Researcher: The target is a bacterial DUF86 domain-containing protein.

Target sequence: MTAIHMEKIYNKFKDIRESIERLRQFAAMPRAEFLKDRDSQDIAGFRLIVATEAAIDTCLHVAAKNLNQVPEGYAGCFKLLGEHHLIDQAVASRLAKMARFRNLLVHRYWEIDYGRMYDIITGDDLADLEIFMKQIGRLFDSAS

Starting binder: DSSYGFTRFIIYKAASLLSFYQNTGDEDAPIIREELEKIKDFMKKNNNPAFKEVIEYIEYVLSN

Here is the predicted structure of the unmutated complex.
């Protein structure tokens, strides 16, 4: 992996970390308050898109570079990396679900279940993004 | 109701443009940058707290 590719990956990781930090502020809100606060919902949705897009971009790069494969869709990318044991399969499965939720945010924003969004923000999905970054980072450390 | 739809449309349009900008080649980047500047200028004229967050992220992306 060239230094330029590693720099682009670490810039994606910065986007993920900053978005997680912001999302955890919404996780501190009581559920009932989040479900009534349109501004919080809109900001959290935007930050989920940013984090998920950055994770997807990283995943696609690894699939092409390390596996020489083009996965079927965004969710398929995480599943592919899990099948090849580049990330934990449980993490891969949950990130694939988050990628499908990202598609709802972008393409069907009028049908969003904000209770589900709150569950993503307060559950294990943000930690899965951190685990993803750690496991992907080890691939580049090993190659150097 | 319709103001909620319009706000979310603008935010998610900006998210789509940002995705295109960060994944496009140098040839197309100026066109997408122009669209990002236009949507940013529109959001600046509207006093909406969610727009402030999106504007800050657009500025971050365009400065890199």
């Amino acid at each position: 992996m060239t230094a330029i590719h590693m720099e682009k990956i670490y810039n994606k990781f910065k986007d993920i970390r900053e978005s997680i930090e912001r999302l955890r502020q919404f996780a501190a809100m009581p559920r009932a308050e989040f479900l009534k606060d349109r501004d919080s919902q809109d900001i959290a949705g935007f930050r989920l898109i940013v984090a998920t897009e950055a994770a997807i971009d990283t995943c696609l790069h690894v699939a092409a570079k390390n596996l020489n494969q083009v996965p079927e869709g965004y969710a398929g990318c995480f599943k592919l990396l899990g099948e090849h044991h580049l990330i934990d399969q449980a993490v891969a499965s949950r990130l694939a679900k988050m990628a499908r939720f990202r598609n709802l945010l972008v393409h069907r924003y009028w049908e969003i279940d904000y209770g589900r969004m709150y569950d993503i923000i307060t559950g294990d999905d943000l930690a899965d993004l951190e685990i993803f970054m750690k496991q992907i980072g080890r691939l580049f450390d090993s190659a150097s | 109701d319709s103001s909620y739809g319009f706000t979310r449309f603008i935010i998610y349009k900006a998210a789509s443009l940002l995705s295109f900008y960060q994944n496009t080649g140098d040839e197309d980047a100026p066109i997408i940058r122009e669209e990002l500047e236009k949507i940013k200028d529109f959001m600046k004229k509207n006093n909406n707290p969610a727009f402030k967050e999106v504007i800050e992220y657009i500025e971050y992306v365009l400065s890199n």

Modeller: Every structure and outcome here is computed, and none has been checked by experiment.

Researcher: The first candidate is A15W/A50Y. Binder A15 rests against target F46 and I49, while A50 grazes target D39, D42 and I43.

Modeller: By the model, it is far less likely to bind than the start, which remains our reference, the best design so far. No reliable pose emerges. One or both rings may be too large for the space an alanine occupies.

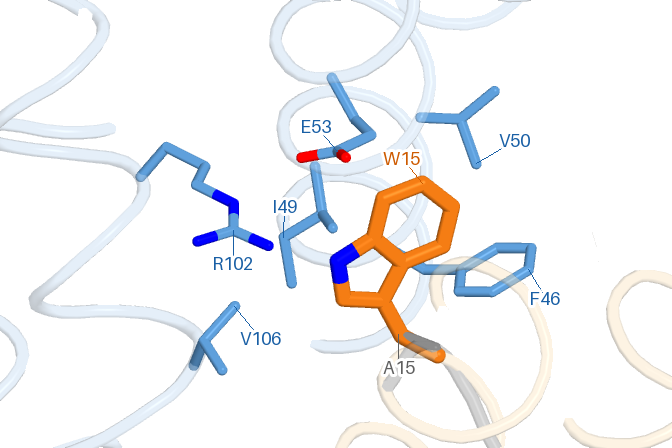
A15W near target F46, I49 and V50, with the old side chain gray, the new one orange and target residues blue. Only one of the repeated predictions is pictured each time, with dashes for its possible hydrogen bonds; the text goes by what most predictions agree on, which may be fewer bonds.

Researcher: What about Y4P/S16K? The binder's loop residue Y4 leans on target R38, and S16 just reaches target V106.

Modeller: Predicted affinity is higher, so this becomes the reference. P4 keeps the R38 contact and adds a backbone hydrogen bond to it, while K16 lies against V106. Proline may steady the loop and lysine offers a longer reach, but their contributions cannot be separated.

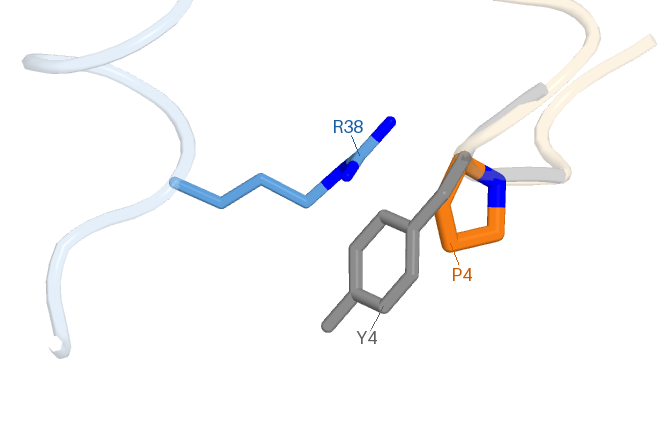
Y4P beside target R38.

Researcher: And K16L/V54L/Y60Q? Binder K16 contacts target V106, V54 contacts target F46, and Y60 skims target K14, D15 and E18.

Modeller: That is expected to be a weaker binder. The new side chains keep the same partners, but binder A50 gains target I43, P4 loses its hydrogen bond, and binder A15 and L18 lose F46. The larger L54 may push its neighbours off that ring.

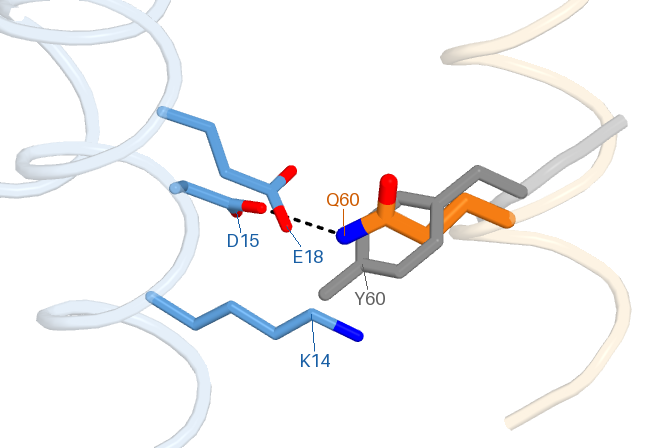
Y60Q near target K14, D15 and E18.

Researcher: Take E53K alone. Binder E53 forms salt bridges with target R22 and R47 and touches I43.

Modeller: It is predicted to destabilize the complex severely, leaving no trustworthy pose. Lysine would put a positive charge beside two arginines, probably turning attraction into repulsion.

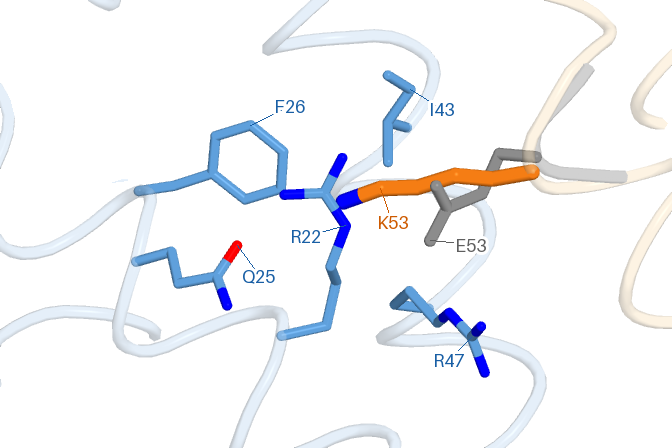
E53K laid onto the reference's pose, near target R22, I43 and R47.

Researcher: How does G5D fare? Binder G5, in the loop, has only glancing contact with target R38 and Y109.

Modeller: The model makes it more likely to bind, and it is the new reference. D5 forms a salt bridge with R38, and binder A50 settles against target I43. The acid may also offset the repulsion between R38 and the binder's nearby R8.

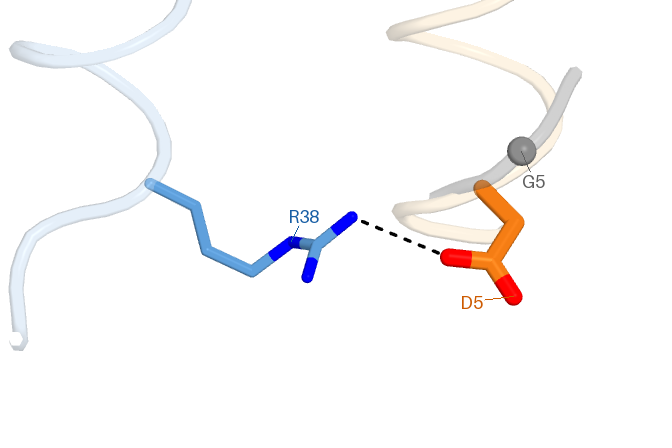
G5D beside target R38.

Researcher: Consider F9V/I11M/A50Y. Binder F9 sits against target Y109, I11 against target D42 and F46, and A50 against target I43.

Modeller: Predicted affinity is much lower. V9 keeps Y109, M11 trades F46 for I43, and Y50 touches target D39 and I43. Losing F46 may matter, as may crowding by Y50, which was in the first candidate too.

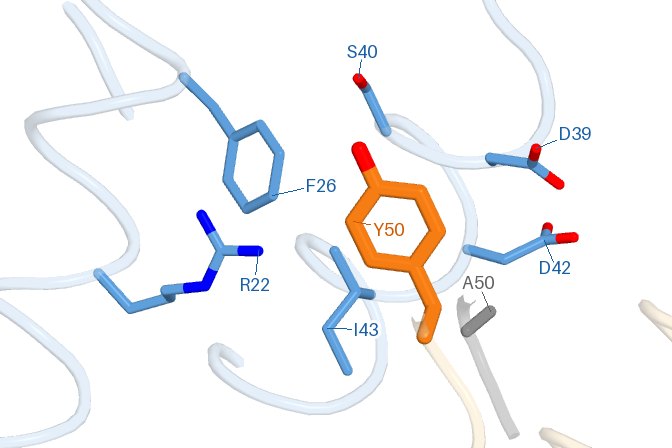
A50Y among target D39, D42 and I43.

Researcher: What of A15S/L18I? Both binder residues press on target F46, and A15 also meets I49.

Modeller: Expect a much weaker binder. S15 hardly reaches either partner, though I18 keeps F46. Among other shifts, binder D5 loses its salt bridge. A hydroxyl probably suits this nonpolar patch poorly, and both new residues favor a helix less than the old ones.

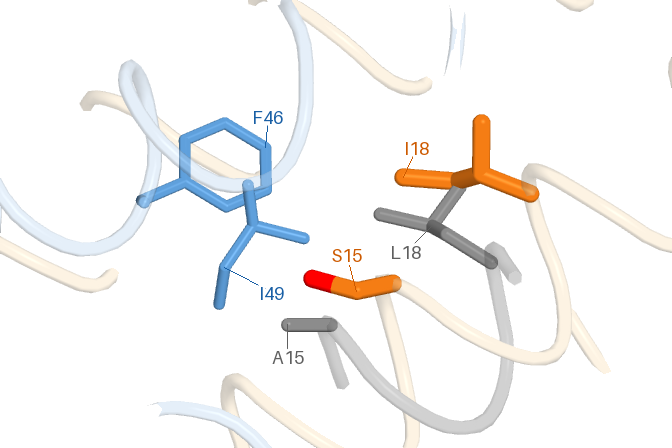
A15S and L18I facing target F46 and I49.

Researcher: Now D5W/K16I. Binder D5 pairs with target R38, and K16 lies along target V106.

Modeller: This is far less likely to bind, by the model. W5 contacts target Y109 and W110 instead, and I16 touches target E53 and V106. Binder Y12 shifts, and R8 loses Y109. The added nonpolar contact apparently cannot make up for the lost charges.

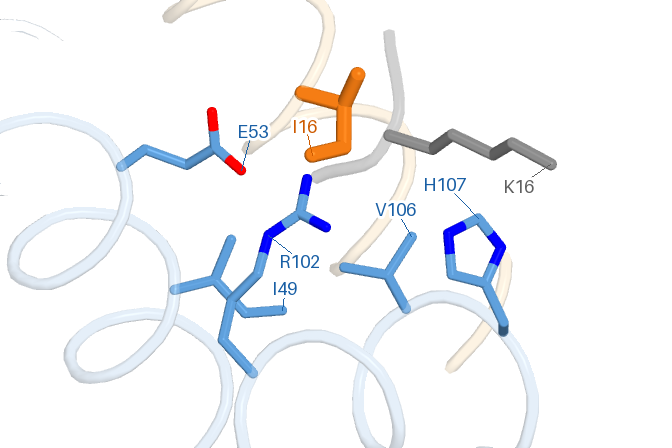
K16I near target E53 and V106.

Researcher: What happens with P4I/R8L? Binder P4 touches target R38. Binder R8 hydrogen-bonds to target Q41 and Y114, forms a salt bridge with D42 and rests on Y109, though it sits near the like-charged R38.

Modeller: The pair is predicted to destabilize the complex greatly. I4 has no lasting target contact, and L8 only nestles against D42 and Y109. Losing arginine's polar network likely costs more than relieving the repulsion gains.

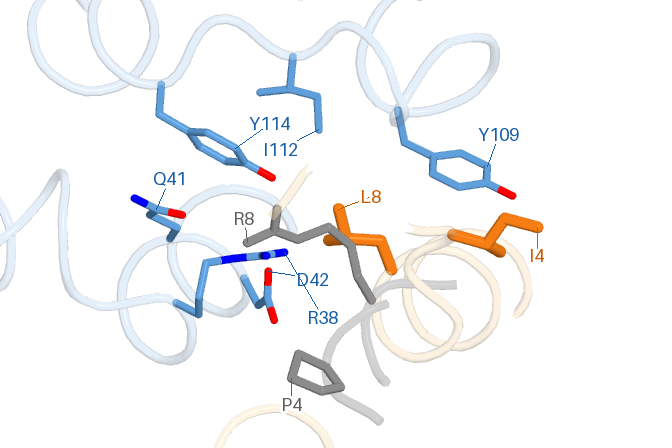
R8L and P4I with target R38, Q41, D42, Y109 and Y114.

Researcher: And R8K alone, changing the same binder arginine between target Q41, D42 and Y114?

Modeller: Predicted affinity falls sharply. K8 keeps the D42 salt bridge and the Y114 hydrogen bond but loses Q41, and binder D5 lets go of R38. New hydrogen bonds elsewhere do not compensate. Charge alone seems insufficient: arginine's broad, flat tip can engage more partners at once.

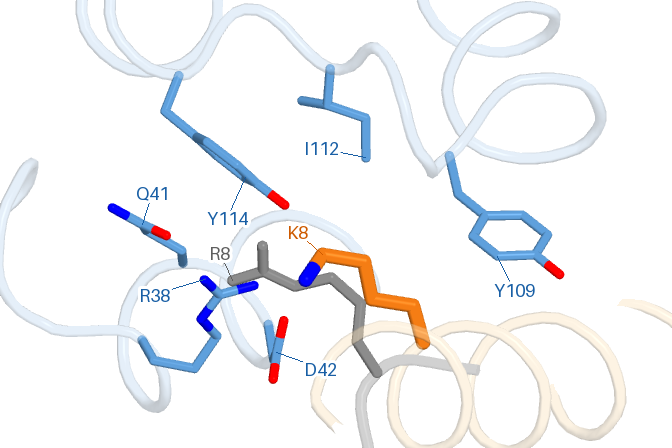
R8K among target Q41, D42, Y109 and Y114.

Researcher: How about D5N, at the binder aspartate paired with target R38?

Modeller: It is expected to be a weaker binder. The salt bridge disappears, and N5 only brushes target Y109 and W110. Asparagine is nearly the same shape but neutral, which suggests that the charge is what helps.

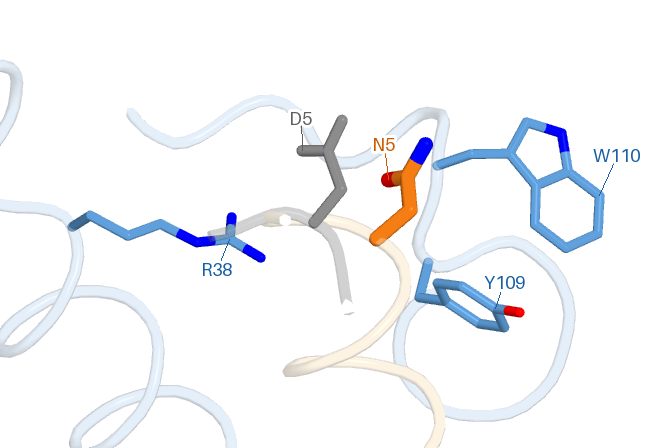
D5N near target R38, Y109 and W110.

Researcher: Take V54M/Y60F. Binder V54 meets target F46, and Y60 lightly touches target N11, K14 and D15.

Modeller: The model rates it much less likely to bind. M54 keeps F46 and F60 stays peripheral, but binder A15 and L18 lose F46, just as with V54L. A larger residue at 54 may pry this cluster apart, although both candidates also change Y60.

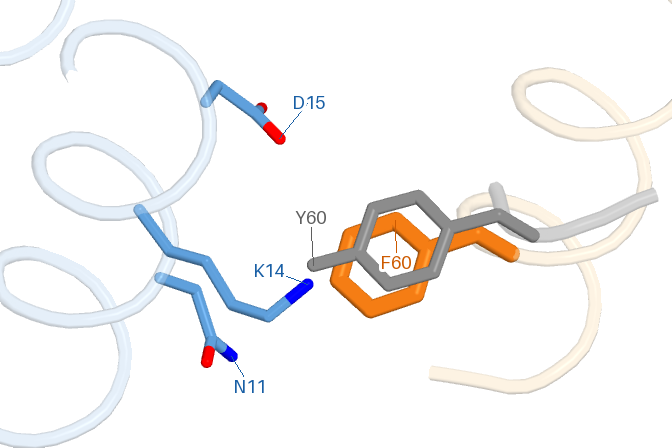
Y60F near target N11, K14 and D15.

Researcher: What about F9W/Y12E? Binder F9 contacts target Y109, and Y12 lies among target I49, L105, Y109 and I112.

Modeller: That is predicted to be strongly destabilizing. W9 scarcely meets Y109, E12 touches only V106 and Y109, and binder D5 loses its salt bridge. Putting a charge where a ring covered nonpolar side chains is a plausible cause.

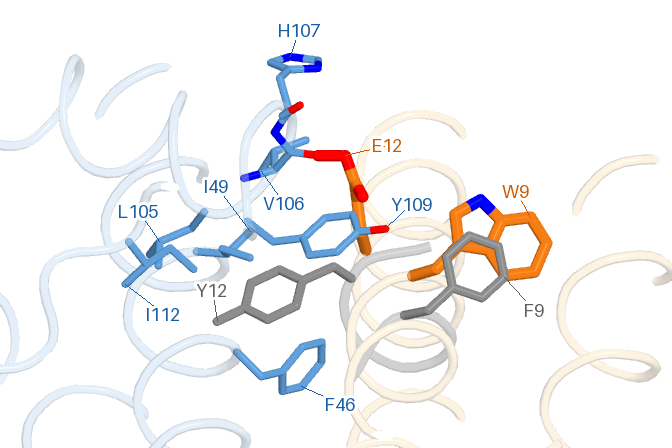
Y12E and F9W near target I49, L105, V106, Y109 and I112.

Researcher: And F9D/N23H/N47G? Binder F9 rests on target Y109, N23 is at the fringe of target D57 and Y74, and the loop residue N47 has no regular partner.

Modeller: Predicted affinity rises, making this the reference. D9 hydrogen-bonds to Y109, and H23 lies against D57 and hydrogen-bonds to it. G47 stays clear of the target, while binder A50 moves from target I43 to D39. The new polar contacts may explain the gain, but no swap is isolated.

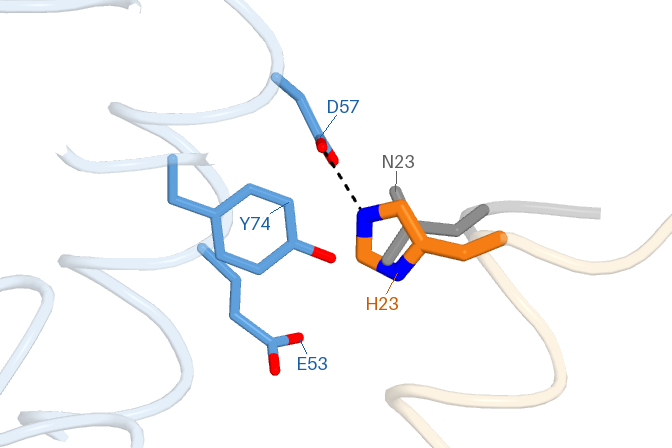
N23H near target E53, D57 and Y74.

Researcher: Consider D28E/E35K/Y57R. Binder D28 and E35 have no persistent target contacts. Binder Y57 hydrogen-bonds to target D15 and lies against F46 and V50.

Modeller: Predicted affinity is about the same, so the reference stands. E28 and K35 remain off the interface. R57 forms a salt bridge with D15 and keeps F46 and V50. Its long stem and polar tip seem able to fill both of tyrosine's roles.

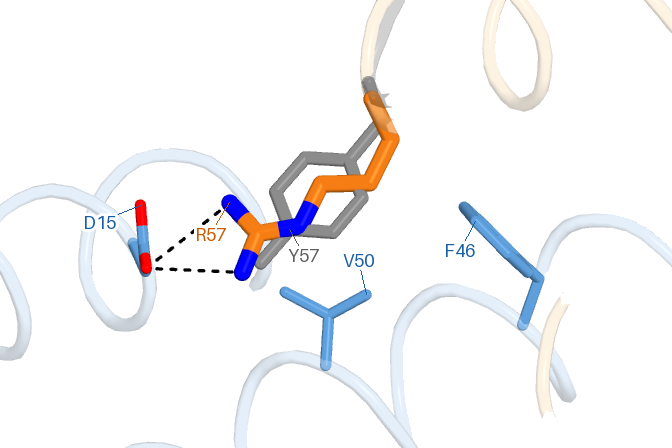
Y57R with target D15, F46 and V50.

Researcher: How does D5E/A15F/E53H fare? Binder D5 pairs with target R38, A15 sits on target F46 and I49, and binder E53 bridges target R22 and R47.

Modeller: It is far less likely to bind, by the model, and has no dependable pose. That echoes the earlier candidates with a ring at 15 or without the acid at 53, so it says little about E5.

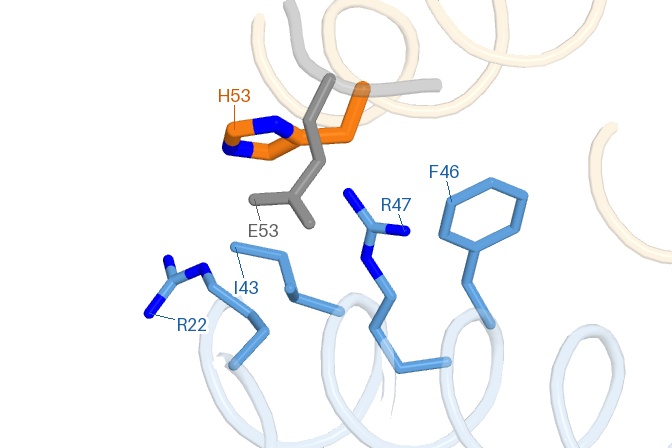
E53H near target R22, I43, F46 and R47.

Researcher: Which design comes out best?

Modeller: The one carrying Y4P/G5D/F9D/S16K/N23H/N47G. It has a confidently modelled interface and is expected to be a much stronger binder than the start.

Final binder: DSSPDFTRDIIYKAAKLLSFYQHTGDEDAPIIREELEKIKDFMKKNGNPAFKEVIEYIEYVLSN

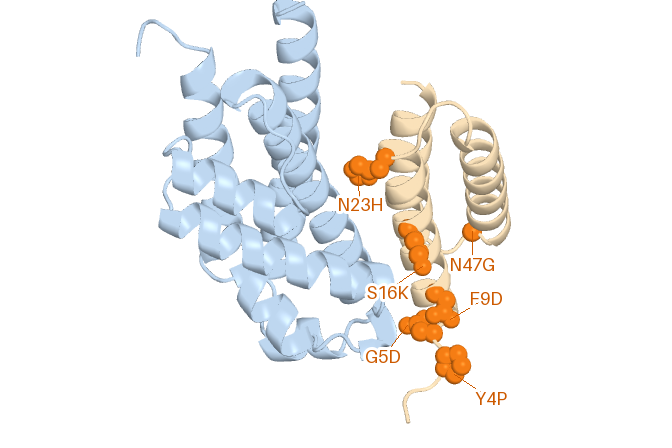
The final complex, with the target pale blue, the binder pale orange and side chains that differ from the start as orange spheres.

Researcher: So what does this target want from a binder?

Modeller: The predictions favor a snug nonpolar centre ringed by matched charges. Binder I11, A15, L18 and V54 gather around target F46, while binder Y12 covers target I49, L105 and Y109. The clearest evidence, from single swaps, is for glutamate at binder 53 facing target R22 and R47, aspartate at 5 facing target R38, and arginine at 8 among target Q41, D42 and Y114.

At binder 57, tyrosine or arginine can span target D15 and F46. Binder P4, D9, K16 and H23 add edge contacts, though their support comes only from combined swaps.

The predictions argue against lysine at binder 8 or 53 and against neutralizing 5. Less certainly, they disfavor rings at 15 or 50, larger residues at 54, serine at 15 and an acid at 12.